User: A lone phenylalanine sits among methionines and acidic residues at this largely helical site on a DUF732 domain-containing protein from Mycobacteriaceae.

Target: MALLKTLTVCAALTTAAGALSAPAAADDALFVDMLDMVGISVGDSATAVAVGRGVCASLDSGQQLPAVVEQLSATHGITVEDASMVAGFSVAEYCDHHEGALKPG

Starting nanobody: QVQLVESGGALVQPGGSLRLSCAASGFTSRPFAVRWYRQAPGKEREWVAGMVTKNGKTSYEDSVKGRFTISRDDARNTVYLQMNSLKPEDTAVYYCNVIGYGFYWGQGTQVTVSS

This is the structural model for those sequences.
Amino acid sequence: MALLKTLTVCAALTTAAGALSAPAAADDALFVDMLDMVGISVGDSATAVAVGRGVCASLDSGQQLPAVVEQLSATHGITVEDASMVAGFSVAEYCDHHEGALKPG
Amino acid sequence: QVQLVESGGALVQPGGSLRLSCAASGFTSRPFAVRWYRQAPGKEREWVAGMVTKNGKTSYEDSVKGRFTISRDDARNTVYLQMNSLKPEDTAVYYCNVIGYGFYWGQGTQVTVSS
Repeated sequence: MALLKTLTVCAALTTAAGALSAPAAADDALFVDMLDMVGISVGDSATAVAVGRGVCASLDSGQQLPAVVEQLSATHGITVEDASMVAGFSVAEYCDHHEGALKPG
Repeated sequence: QVQLVESGGALVQPGGSLRLSCAASGFTSRPFAVRWYRQAPGKEREWVAGMVTKNGKTSYEDSVKGRFTISRDDARNTVYLQMNSLKPEDTAVYYCNVIGYGFYWGQGTQVTVSS
């Protein structure tokens, strides 16, 4: 009796609950709030989060910050200054080990 | 070099007030945002308040909204956190954080709210 019902419930828990329990939602909300506060729009909240994580993926792959900024500017129709802010907030929130890429020089 | 120095942390009774300062030096360009974080013993560091430098707009974590106010003095390169109606749950080390062409933390200042 217990074996029949338990297997179904365990499958549901393993696929969703573990991933959703990460503090990513709190970090995502702060990231979106920072973009809203500067008046930068790259889409809805889900799109903005994907953009921020995408910045980190690009830096992880070895792309240089100026190239990432130009891509953001071109893709989202925002200024290079605004794209620099998007990149800075993305690194701060999602991949702070890339903070060296933000520094001048 | 870039430096951030927090000050103003103290022991205060519940219902009391404190003003924290974050003095910044060594920046060659305007930062994008200044944020306050706090870390209570045994807990993860959590965001408290933020200000974007472009337009001065501010945002607050729900539990401090209406009690805490972030402000700045550009002439002194200093950001403040005014904390009113303090509660024991506000006890933490408070950190200043700056995002710009670089990502910077101060060393923290201890706030203790206790009877």

How should I read the variants?

Advisor: That phenylalanine is the target's F89, and both chains are numbered sequentially, without an antibody scheme. Every structure and binding outcome here is computed, not measured. Each variant is compared with the template, the best design so far.

User: In CDR1, F32 lies against the target's S84, M85 and F89. What does F32K do?

Advisor: It ranks worse, and no reliable pose emerges. A charged lysine is probably a poor substitute for a ring on this mostly nonpolar patch.

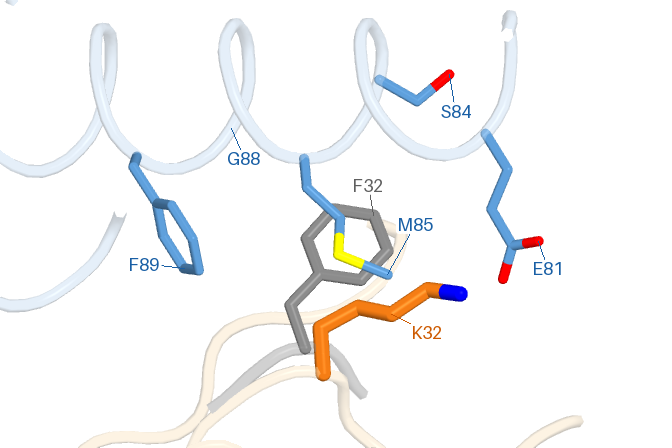
F32K overlaid on the template's pose near S84, M85 and F89, with the old side chain gray, the new one orange and target residues blue. The close-ups each come from a single predicted structure, whose polar contacts are dashed; some don't hold up in repeat predictions, and the text doesn't count them.

User: What about R35K/Y101M? R35 touches the target's M34 and forms a salt bridge with E93, while Y101 in CDR3 grazes the target's S84, L102, K103 and P104.

Advisor: The predicted effect is negative, and the binder's placement is uncertain. Lysine may reach E93 less well than arginine, but either replacement could be responsible.

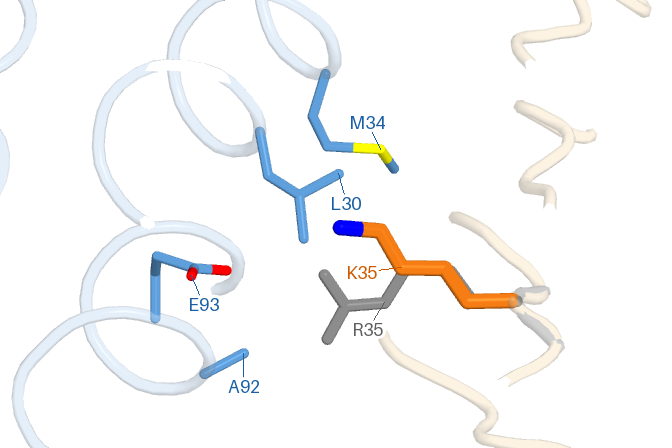
R35K overlaid on the template's pose near the target's M34 and E93.

User: I99 in CDR3 rests on the target's F89 and A92. How does I99V fare?

Advisor: It ranks better and becomes the template. Valine keeps those contacts and adds the target's G88. Being one carbon smaller, it probably sits closer to the helix, where glycine and alanine leave a shallow surface.

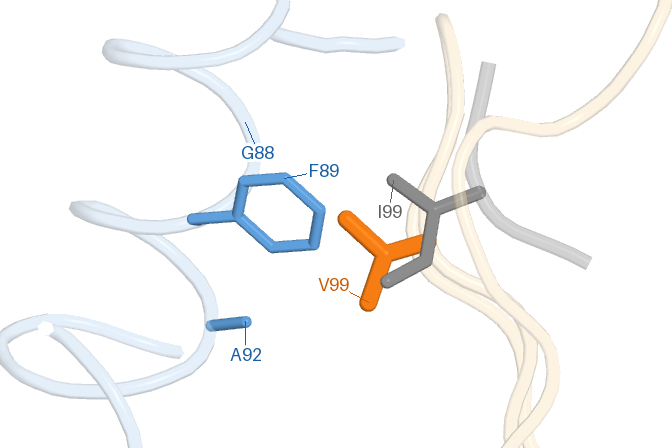
I99V with the target's G88, F89 and A92.

User: And F32K on this template, where F32 still meets the target's S84, M85 and F89?

Advisor: It is predicted to bind far worse, again without a dependable pose. The patch seems to need a hydrophobic partner with either residue at binder position 99.

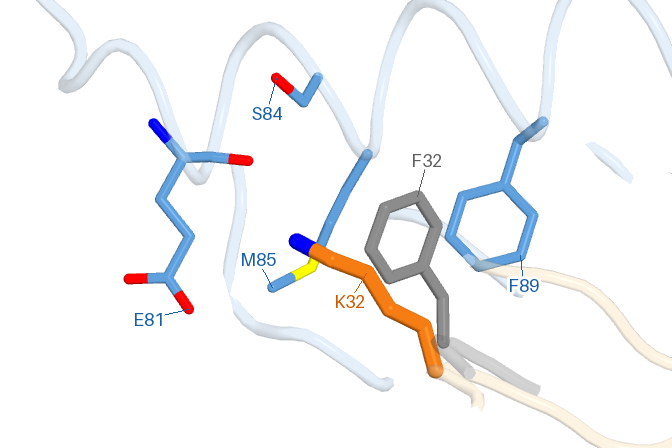
F32K overlaid on the template's pose near the target's E81, S84, M85 and F89.

User: K54 in CDR2 initially pairs with the target's D82, but now only brushes V38, and Y101 leans on the target's S84. What happens with K54I/Y101L?

Advisor: The calculation strongly disfavors it and cannot settle on a pose. Losing a positive charge near an acidic patch could matter, as could losing the tyrosine ring, and the pair does not separate them.

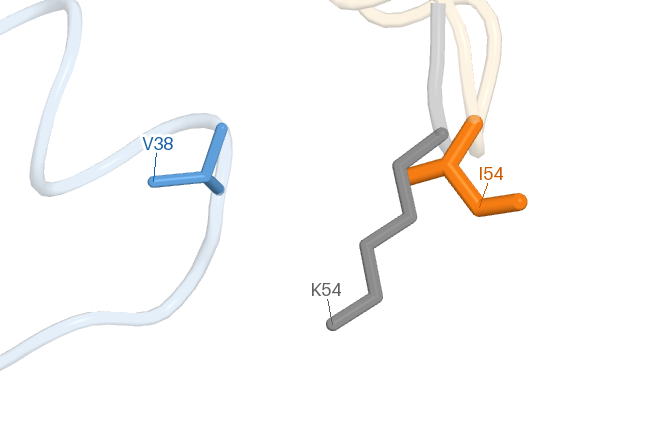
K54I overlaid on the template's pose beside the target's V38.

User: V99 covers the target's G88, F89 and A92. What does V99W do there?

Advisor: Predicted affinity is much lower, with no trustworthy binding arrangement. The bulky indole probably cannot fit where the binder lies so close to the helix.

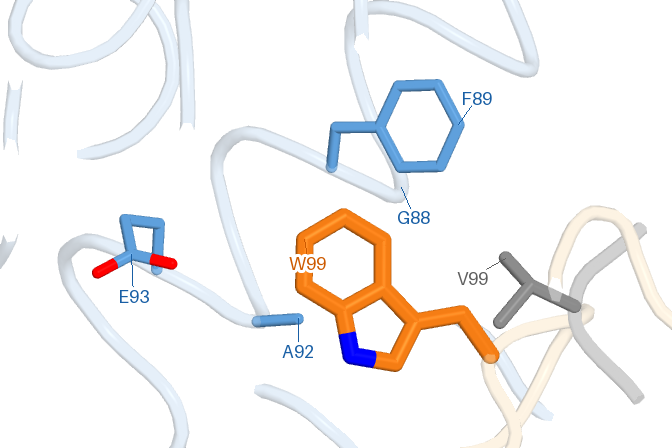
V99W with the target's G88, F89, A92 and E93.

User: Y104 in CDR3 lies along the target's K103. How about Y104L?

Advisor: That variant ranks far worse, and its pose is unresolved. An aromatic face may suit lysine's long chain and charged tip better than leucine does, or the ring may support the loop.

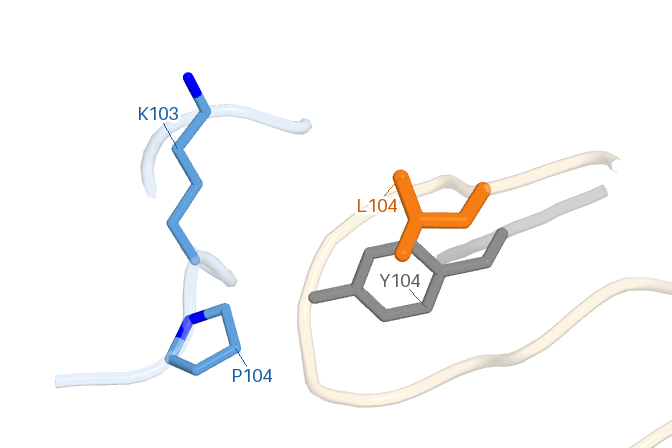
Y104L with the target's K103 and P104.

User: What about K54R, given that K54 just skims the target's V38?

Advisor: It is predicted to bind far better and becomes the template. Arginine forms salt bridges with the target's E81 and D82, hydrogen-bonds to the V38 backbone and rests against M85. The binder's F32 also gains the target's G88. Arginine's longer reach and broad guanidinium group likely let it engage several partners at once.

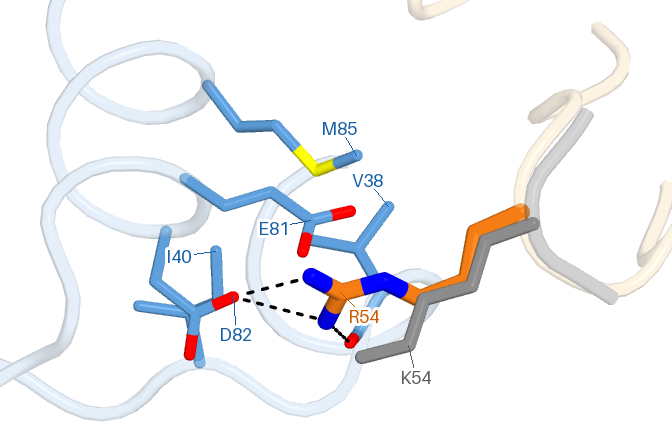
K54R with the target's V38, I40, E81, D82 and M85.

User: Consider V34M/F103L. The binder's V34 has no steady target contact. F103 in CDR3 touches the target's A92, D96 and E99, with a backbone hydrogen bond to the target's G100.

Advisor: The calculation favors it, so both replacements enter the template. Leucine keeps the packing but not the hydrogen bond, and the new methionine has no lasting target contact. The binder's Y104 settles against the target's K103, while F32 leaves G88. A better fit for leucine or internal support from methionine is possible, but neither can be credited alone.

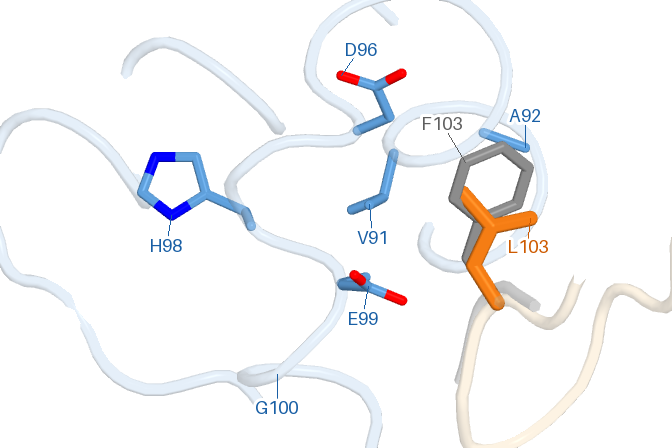
F103L with the target's A92, D96, E99 and G100.

User: N55 in CDR2 hydrogen-bonds to the backbone of the target's M37. What follows from N55I?

Advisor: The predicted effect is strongly negative. Isoleucine makes only glancing contact with M37, and its side chain cannot hydrogen-bond, which probably leaves that backbone group without a partner.

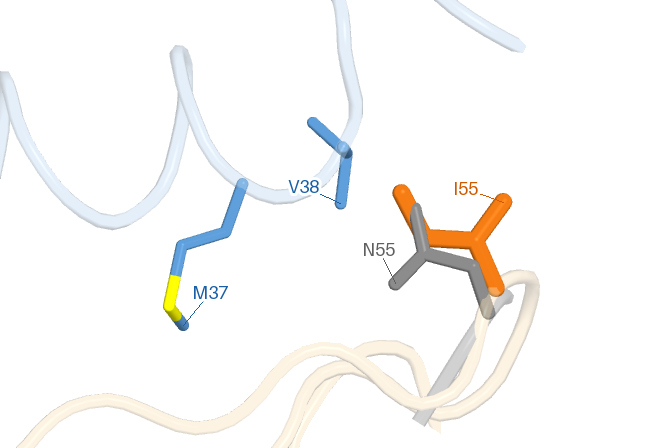
N55I with the target's M37 and V38.

User: And K57S/Y101R? K57 in CDR2 rests on the target's M37, and Y101 on S84.

Advisor: This ranks worse. Serine still touches M37, but arginine leaves S84 and only grazes the target's L102, K103 and P104. That lost packing may contribute, though the shorter side chain at 57 could too.

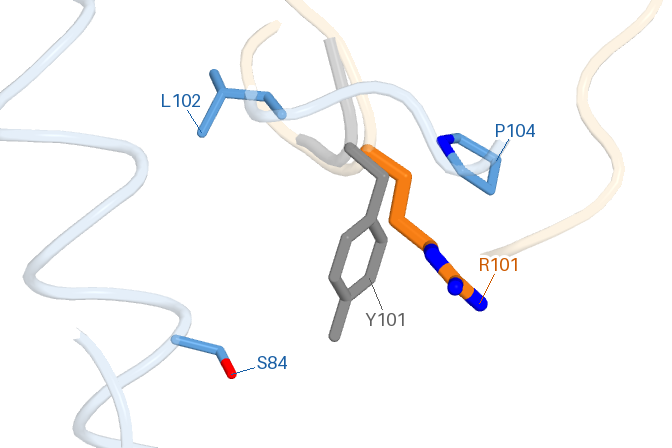
Y101R with the target's S84, L102 and P104.

User: How does F32I compare, with F32 spanning the target's S84, M85 and F89?

Advisor: Predicted affinity falls sharply. Isoleucine keeps M85 and F89 but loses S84, and the binder's Y101 shifts from S84 to the target's P104. Hydrophobicity alone appears insufficient, so the ring's broad, flat shape probably matters.

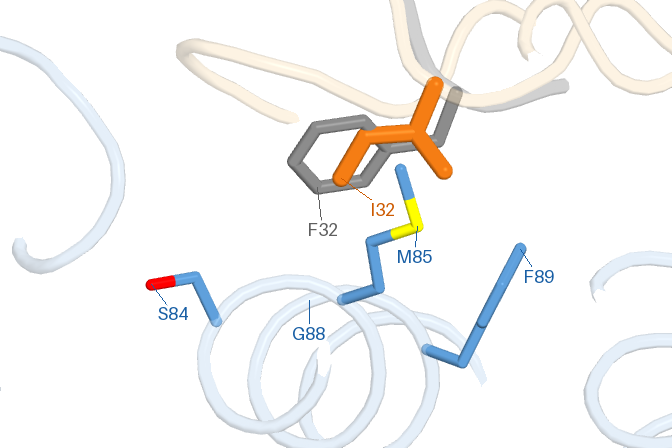
F32I with the target's S84, M85, G88 and F89.

User: V52 in CDR2 contacts the target's M37 and V38, and L103 contacts the target's A92, D96 and E99. What does V52A/L103H do?

Advisor: It ranks about the same, so the template stays. Alanine keeps valine's contacts, histidine touches A92 and hydrogen-bonds to D96, and the binder's W47 gains the target's M34. Packing on E99 disappears, as do the binder-to-target salt bridges R35–E93 and R54–E81 and the contact from S59 to M37. Gains and losses may cancel.

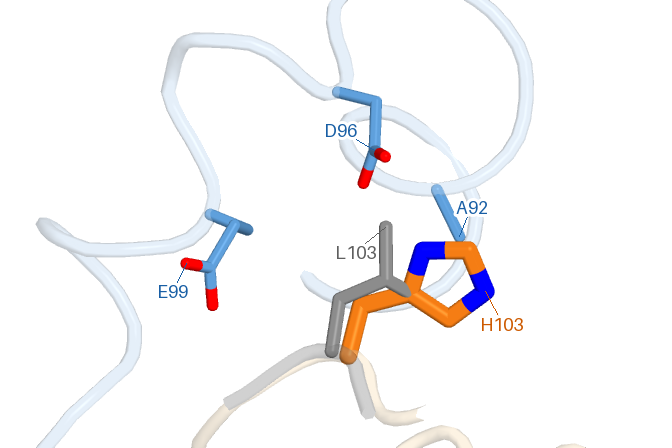
L103H with the target's A92, D96 and E99.

User: What about V99M, where valine sits on the target's G88, F89 and A92?

Advisor: It is heavily disfavored by the calculation, which finds no convincing pose. Methionine is flexible but probably too long, consistent with valine outranking both isoleucine and tryptophan.

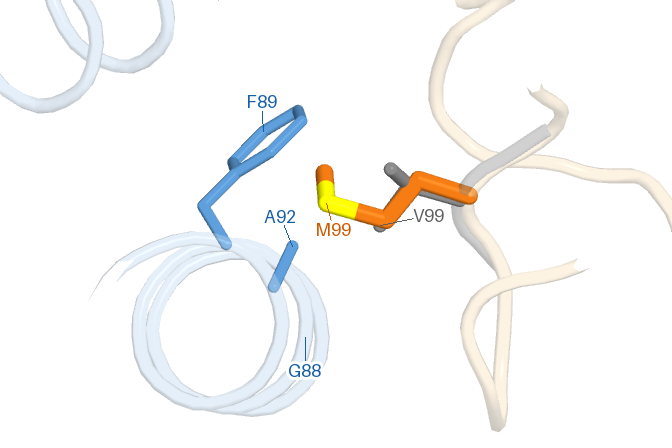
V99M overlaid on the template's pose near the target's G88, F89 and A92.

User: The binder's G102 in CDR3 lightly touches the target's E99, L102 and K103. What is the effect of G102T?

Advisor: It is predicted to bind worse. Threonine only skims E99 and L102. Although R54 gains packing on the target's V38, F32 loses F89 and Y104 loses K103. Glycine may allow a loop shape that a branched residue disturbs.

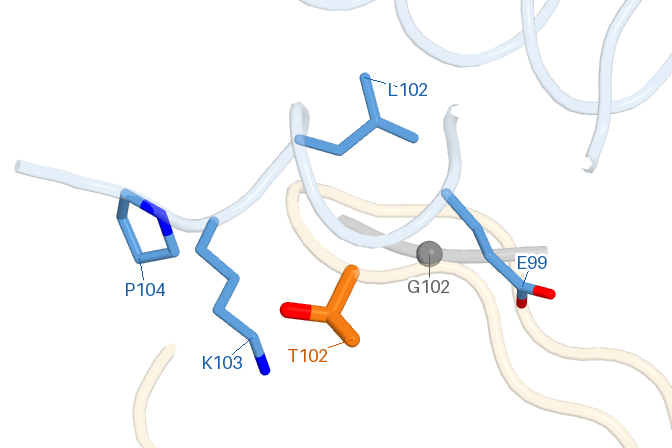
G102T with the target's E99, L102, K103 and P104.

User: And K57F/Y104W, with K57 against the target's M37 and Y104 against its K103?

Advisor: Predicted affinity is essentially unchanged, and the template stays. Each new ring keeps its predecessor's partner. Unless opposing effects cancel, position 57 does not need its charge and position 104 accepts another aromatic.

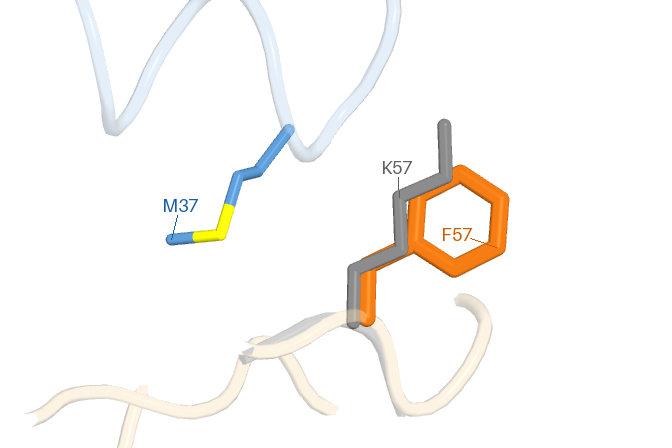
K57F with the target's M37.

User: Which design ranks best overall, and what does this target want?

Advisor: The best carries V34M/K54R/I99V/F103L. It ranks far better than the start and has a confidently predicted interface.

Final nanobody: QVQLVESGGALVQPGGSLRLSCAASGFTSRPFAMRWYRQAPGKEREWVAGMVTRNGKTSYEDSVKGRFTISRDDARNTVYLQMNSLKPEDTAVYYCNVVGYGLYWGQGTQVTVSS

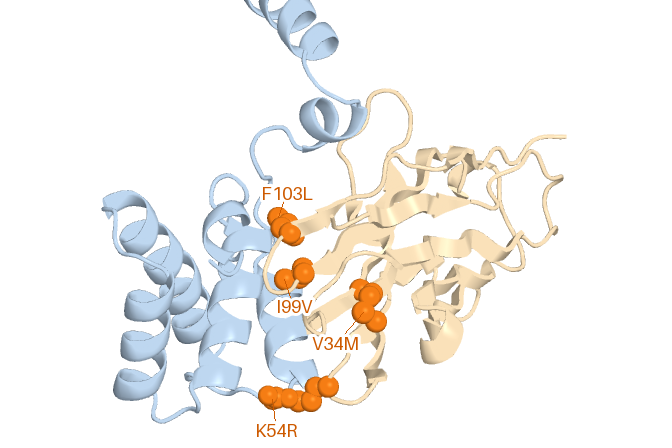
The final complex, with the target pale blue, the binder pale orange and side chains that differ from the start as orange spheres.

The predictions favor close nonpolar packing around the target's F89, with phenylalanine at binder position 32 and a compact valine at 99. In CDR2, they favor arginine at 54 for the target's E81 and D82, and a hydrogen-bonding asparagine at 55 for the M37 backbone. In CDR3, they favor glycine at 102 and an aromatic at 104 against the target's K103.

The best design also keeps R35 paired with the target's E93, S59 bonded to D33, W47 on L30 and Y101 on S84, though none is changed alone. Binder positions 52, 57 and 103 look more tolerant, judging only from paired replacements. The calculations argue against lysine or isoleucine at 32, long or bulky side chains at 99, isoleucine at 55, threonine at 102 and leucine at 104.